The target was a STAS domain-containing protein from the TACK group.

Target sequence: MSERRKVLIDVFPTGICGCGQRQSENIELFNLMREVKRDFEGKVELNIMDYGTHIDEALLRLNQILEASGKGRLIELGLGAQLFRSLIPLIAINGKIAFTTSVPSKEALYAKIREALMT

Starting minibinder sequence: GPPLDDPNPELAVMRWDLRNMEALYDLFAEAGRRAGQDDARYRRFMREFRRDIERLRRRIRRQ

Folding the sequences together gives this model.
Amino acid sequence: MSERRKVLIDVFPTGICGCGQRQSENIELFNLMREVKRDFEGKVELNIMDYGTHIDEALLRLNQILEASGKGRLIELGLGAQLFRSLIPLIAINGKIAFTTSVPSKEALYAKIREALMT
Amino acid sequence: GPPLDDPNPELAVMRWDLRNMEALYDLFAEAGRRAGQDDARYRRFMREFRRDIERLRRRIRRQ
Repeated sequence: MSERRKVLIDVFPTGICGCGQRQSENIELFNLMREVKRDFEGKVELNIMDYGTHIDEALLRLNQILEASGKGRLIELGLGAQLFRSLIPLIAINGKIAFTTSVPSKEALYAKIREALMT
Repeated sequence: GPPLDDPNPELAVMRWDLRNMEALYDLFAEAGRRAGQDDARYRRFMREFRRDIERLRRRIRRQ
């Protein structure tokens, strides 16, 4: 393994509670992120979006990730809550979409992180 | 920042959620006004979103 740099993980938490959506989803997400930080100490950099203090930066980063993932048609997400809801919670690994819409299983997330560490 | 190291993580996440839900609500309400979005599906979504924010506020106050 010759990897010298950290794997970047961008996390867009859920922040839209539609009818029927459980409010514990971010608790689950942050527990998972806490485990990632612990289990991959020194190997990953977590960038968790804070819509409450840095909404413009979060939207800019989301557009960059969408563009890098070949989703350029979605780059104007200020257009509708429906489109944004279909994406979050979103996790990107090294700037490309890895998971959308629901919190992934630990196993699925860890497989993607380990894969990124091998490149 | 995100409440990854808070000794009371459940309350910390609820407060973080509230702040973030309020910011997103304001963003989508303003975007909807600028775009003239007013169909019934959009209105129901925004009402439910506001209701969820209020529900979370009440939960936090009971702590």

All structures and binding outcomes described here were predicted by computation, not measured.

The first design carried N20Y, and its modelled interaction was much weaker than that of the starting binder, which remained the parent. Asn20, in the binder's first helix, had hydrogen-bonded to the target's Asp50 and to the backbone of Tyr51 and Gly52, while resting against Tyr51. The variant could not be placed reliably on the target, so its contacts were unknown. A large, rigid ring probably could not fit where a compact amide had met several polar partners.

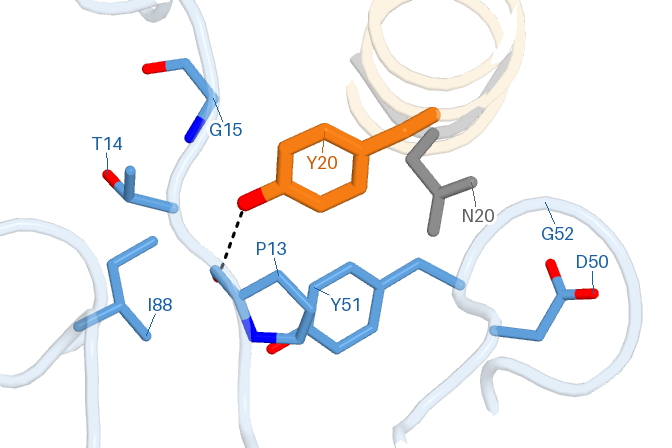
N20Y is shown with the old side chain in gray, the new one in orange, and target residues, including Asp50, Tyr51 and Gly52, in blue. The close-ups each come from a single predicted structure, whose polar contacts are dashed; the text follows the consensus of the predictions, so the two can differ.

F28T, farther along the first helix, weakened the modelled interaction and was discarded. Phe28 had lain against a largely nonpolar patch formed by target residues Ile16, Gly80, Ala81 and Phe84, whereas threonine only grazed Ala81. The binder's Met21 also lost contact with target Gly15, and its Phe45 with Ile16 and Ala81. A short, polar side chain seemed unable to cover this patch or support the packing around it.

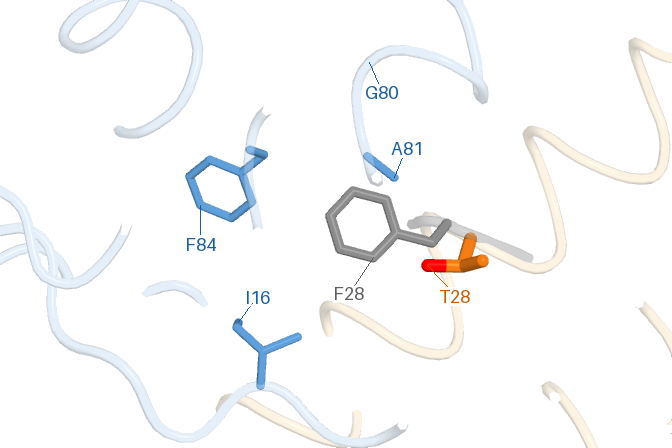
F28T is shown beside target residues Ile16, Gly80, Ala81 and Phe84.

With F28L, the modelled interaction was also weaker than the parent's. Leucine made no persistent contact with the target. The binder's Leu24 left target Gly15 and Tyr51, and its Leu27 left Leu59, although binder Ala23 and Asp52 gained contacts with target Gly52 and Gly18, respectively. Because leucine is itself nonpolar, the result suggested that the reach and flat face of the ring mattered as well as its hydrophobicity. Phe28 was retained.

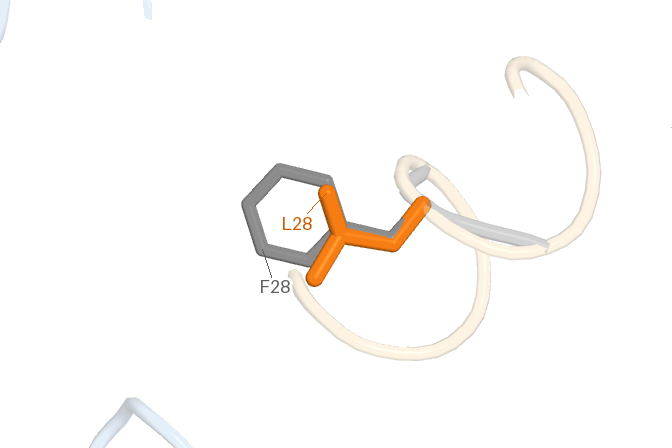
F28L is shown with the old binder laid onto the new pose and no target residue near enough to be drawn.

R55M, in the binder's second helix, left the modelled interaction about the same. Arg55 had no regular partner on the target, and methionine merely brushed target Gly20. Binder Asp52 lost its contact with target Cys17, and binder Arg59 its hydrogen bond to target Gln23, at no evident net cost. The nonpolar side chain apparently found little surface to bury, and the substitution was not kept.

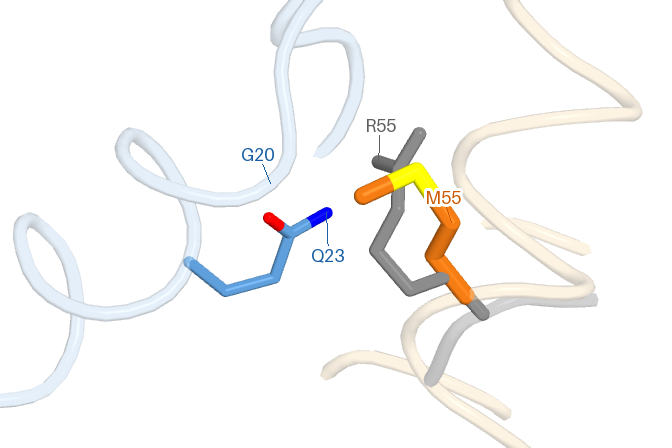
R55M is shown near target residues Gly20 and Gln23.

One helical turn farther on, R59L made no appreciable difference to the modelled interaction. Leucine could not reproduce the arginine's hydrogen bond to target Gln23 and found no lasting contact of its own. Binder Asp52 again parted from target Cys17, while binder Asp17 gained a hydrogen bond to target Ser24. The bond to Gln23 may have been worth little, as is common when water competes for polar groups. The parent stayed as it was.

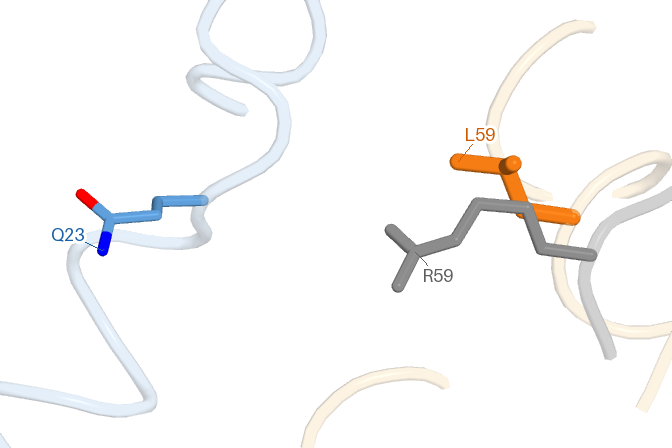
R59L is shown with target residue Gln23.

A23I, in the first helix, gave a weaker modelled interaction and was set aside. Ala23 had made only glancing contact with target Tyr51 and Gly52, and the variant's position on the target was too uncertain for its contacts to be read. One possible explanation was crowding: a gap that accommodates a methyl group may have no room for a side chain that branches close to the backbone.

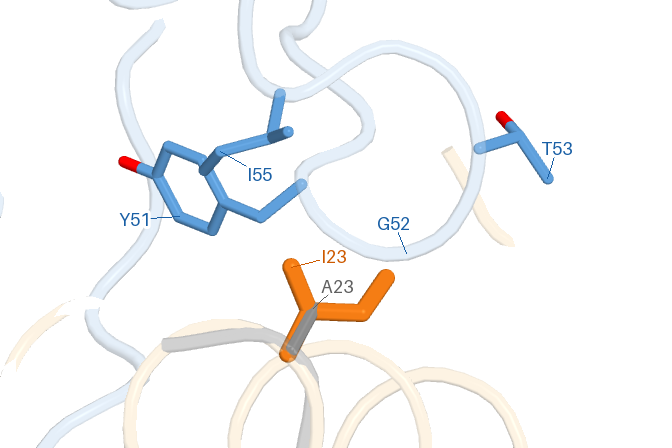
A23I is shown with the variant laid onto the parent's pose, beside target residues Tyr51, Gly52, Thr53 and Ile55.

The next design introduced M21H into the same helix, and the modelled interaction got weaker. Met21 had rested against target Gly15, but no dependable arrangement of the complex emerged with histidine. A flexible, nonpolar methionine can mould itself to the backbone exposed at a glycine, which a stiffer and more polar ring might do less well. That explanation remained tentative, and Met21 was kept.

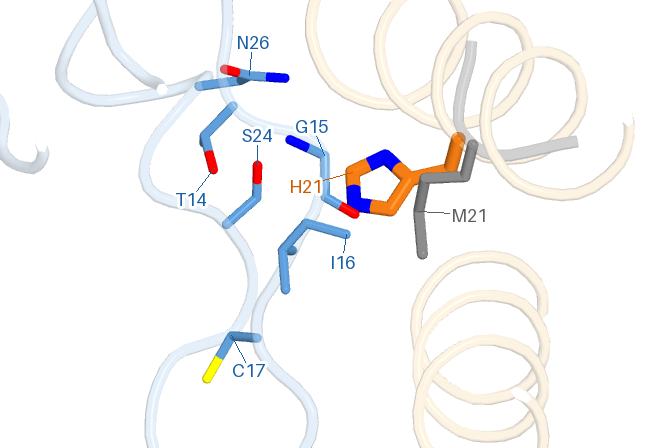
M21H is shown among target residues including Thr14, Gly15, Ile16 and Cys17.

After R55K, the modelled interaction was essentially unchanged. The substitution preserved a long, positively charged side chain in the second helix, and neither arginine nor lysine engaged the target consistently. Together with the methionine variant, this suggested that position 55 contributed little in the starting binder, which continued as the parent.

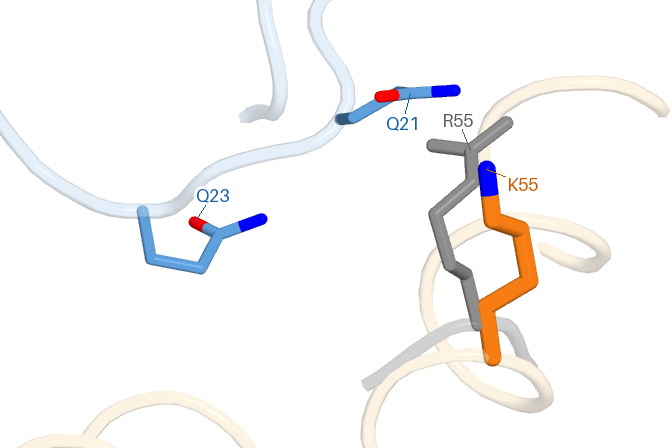
R55K is shown near target residues Gln21 and Gln23.

L4F, in the binder's N-terminal loop, strengthened the modelled interaction, and this design became the parent. Leu4 had touched target Phe30 and Ile48 and made a backbone hydrogen bond to Arg34. Phenylalanine preserved all of these and added packing against Met33 and Arg34. Binder Pro2 also reached target Phe30, although the salt bridge between binder Asp5 and target Lys37 disappeared. Broader coverage of the target helix by the aromatic ring probably outweighed the lost charge pair.

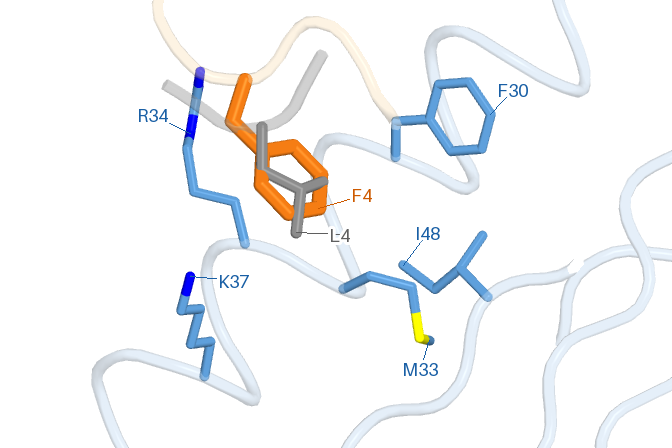
L4F is shown with target residues Phe30, Met33, Arg34, Lys37 and Ile48.

E10H+D17E, both in the first helix, made the modelled interaction weaker than that of the new parent. Glu10 had leaned on target Ile27, a contact that histidine did not maintain. Glu17 kept the aspartate's hydrogen bond to target Asn26 and also lay against that residue. Binder Trp16 gained a hydrogen bond to target Asp50, but binder Arg19 lost its salt bridge there, and binder Pro3 and Met21 separated from target Phe30 and Cys17, respectively. Neither substitution was tested alone, so the cost could not be apportioned, and both were dropped.

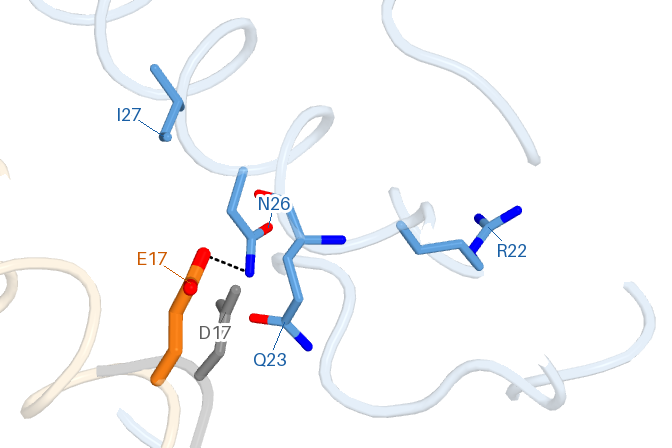
D17E is shown beside target residues Arg22, Gln23, Asn26 and Ile27.

G1Y, at the binder's N terminus, produced a much stronger modelled interaction. Glycine had scarcely reached target Asp50. Tyrosine settled against target Phe30, Met33 and Ile48 and hydrogen-bonded to the backbone of Phe30. Nearby contacts shifted as well: binder Phe4 gained target Lys37 and Leu46 but lost its backbone bond to Arg34, and binder Pro9 met target Phe30, while binder Pro2 and Pro3 left Ile48 and Phe30, respectively. Tyrosine seemed suited to this site because it could both cover nonpolar surface and form a hydrogen bond. The parent now carried G1Y+L4F.

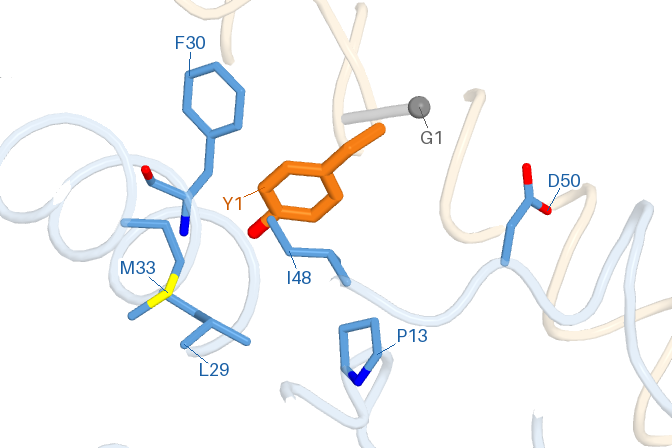
G1Y is shown among target residues including Phe30, Met33, Ile48 and Asp50.

When Y1V was introduced, the modelled interaction became much weaker. Valine lost the tyrosine's packing and hydrogen bond and, like glycine, only skimmed target Asp50. Binder Phe4, Pro9 and Asp17 lost their respective contacts with target Leu46, Phe30 and Thr14, and new contacts from binder Pro2, Trp16 and Asn20 did not compensate. A small nonpolar side chain was apparently too short to occupy the site, so Tyr1 stayed.

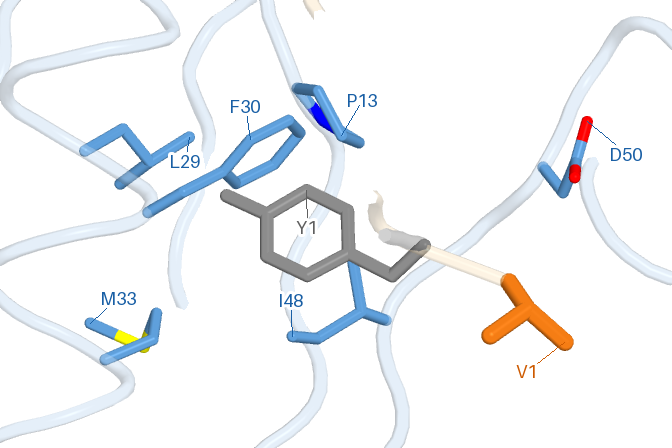
Y1V is shown with target residues including Phe30, Met33, Ile48 and Asp50.

Y1A likewise weakened the modelled interaction greatly and was rejected. Alanine made only marginal contact with target Asp50. Binder Pro3 and Trp16 moved onto target Phe30 as Pro9 and Val13 left it, binder Pro2 regained target Ile48, and binder Phe4 lost target Leu46. Glycine, valine and alanine thus all pointed to the value of a large side chain here, although none separated the contribution of tyrosine's ring from that of its hydroxyl.

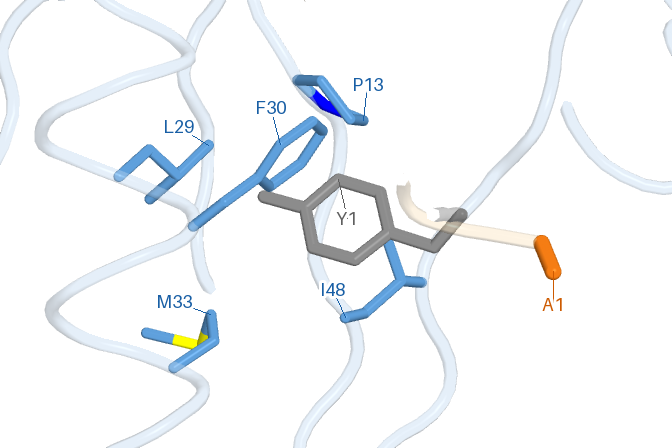
Y1A is shown with target residues Pro13, Leu29, Phe30, Met33 and Ile48.

F28M+Y42W changed one residue in each helix and led to a weaker modelled interaction. In this parent, Phe28 touched target Ala81 and Phe84, but methionine held only Ala81. Trp42 also reached Ala81, whereas Tyr42 had had no stable partner. Binder Leu24 gained target Ile55, while binder Asp17 and Ala23 lost target Thr14 and Tyr51, respectively. The outcome agreed with the earlier losses on removing the ring at position 28, though an effect of tryptophan could not be excluded. Neither substitution was carried forward.

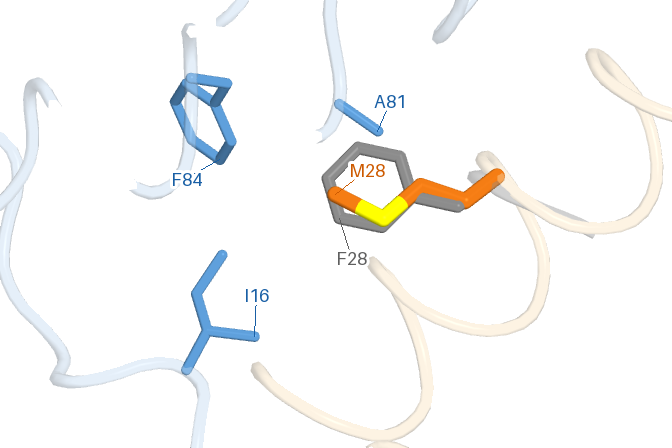
F28M is shown beside target residues Ile16, Ala81 and Phe84.

With N20Q+L27M, both in the first helix, the modelled interaction grew stronger, and the pair was adopted. In the parent, Asn20 lay against target Thr14 and Tyr51 and hydrogen-bonded to the backbone of Tyr51 and Gly52, but no longer bonded to Asp50. Glutamine preserved those contacts and added both packing and a hydrogen bond with Asp50. Met27 covered target Ile55 and Leu59, as leucine had. An extra methylene plausibly extended the amide's reach without the bulk of tyrosine, but the gain could not be assigned to either substitution alone.

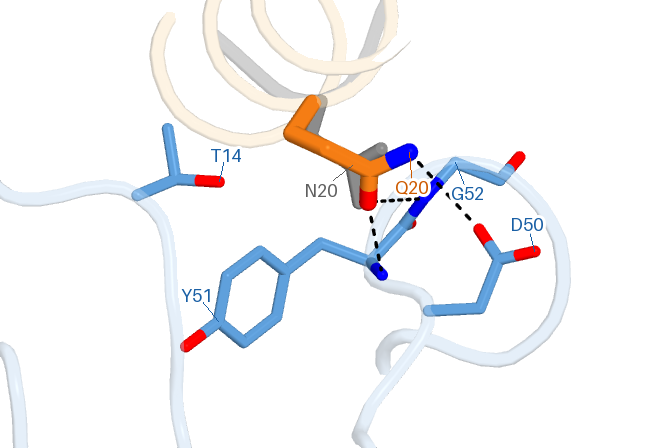
N20Q is shown with target residues Thr14, Asp50, Tyr51 and Gly52.

L56F, in the second helix, resulted in a weaker modelled interaction and was not retained. Leucine and phenylalanine both rested against the polar target residue Gln23, so the larger ring had found no new partner. The contacts did not explain the decline.

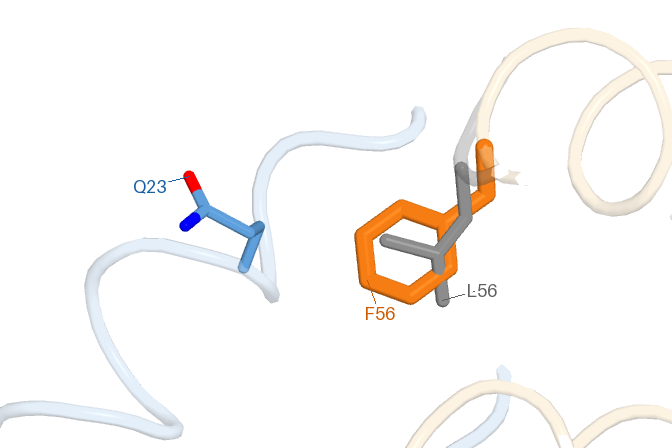
L56F is shown next to target residue Gln23.

The best design overall carried G1Y+L4F+N20Q+L27M. Its modelled interaction was much stronger than that of the starting binder, and its interface was predicted with confidence.

Final sequence: YPPFDDPNPELAVMRWDLRQMEALYDMFAEAGRRAGQDDARYRRFMREFRRDIERLRRRIRRQ

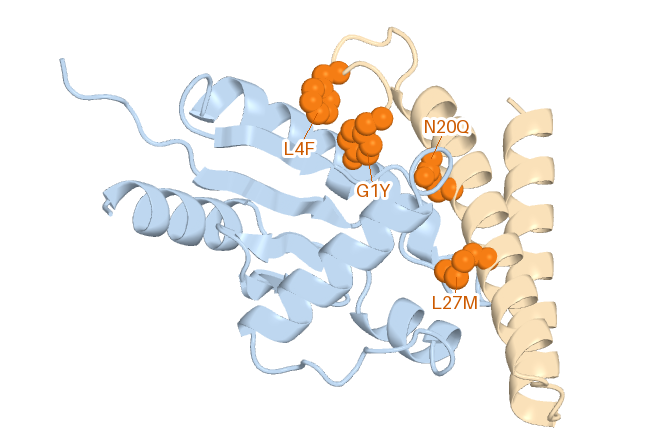
The whole final complex is shown with the target in pale blue, the binder in pale orange, and the side chains of G1Y+L4F+N20Q+L27M as orange spheres.

Taken together, the predictions favored aromatic side chains in the binder's N-terminal loop, with Tyr1 and Phe4 covering the target surface around Phe30, Met33 and Ile48. At binder position 20 they favored an amide able to hydrogen-bond to target Asp50 and the backbone of Tyr51 and Gly52. The best version paired Gln20 with Met27, which lay on the target's nonpolar Ile55 and Leu59. At binder position 28, phenylalanine was preferred against target Ala81 and Phe84.

Binder positions 55 and 59 tolerated the substitutions tried but offered no predicted gain. The predictions disfavored small residues at position 1, tyrosine at 20, histidine at 21, isoleucine at 23, the nonaromatic replacements tried at 28, phenylalanine at 56, and the pair E10H+D17E. What they favored against this target was a binder with rings on the nonpolar patches around Phe30 and Phe84 and a slender, hydrogen-bonding side chain at the Asp50 loop.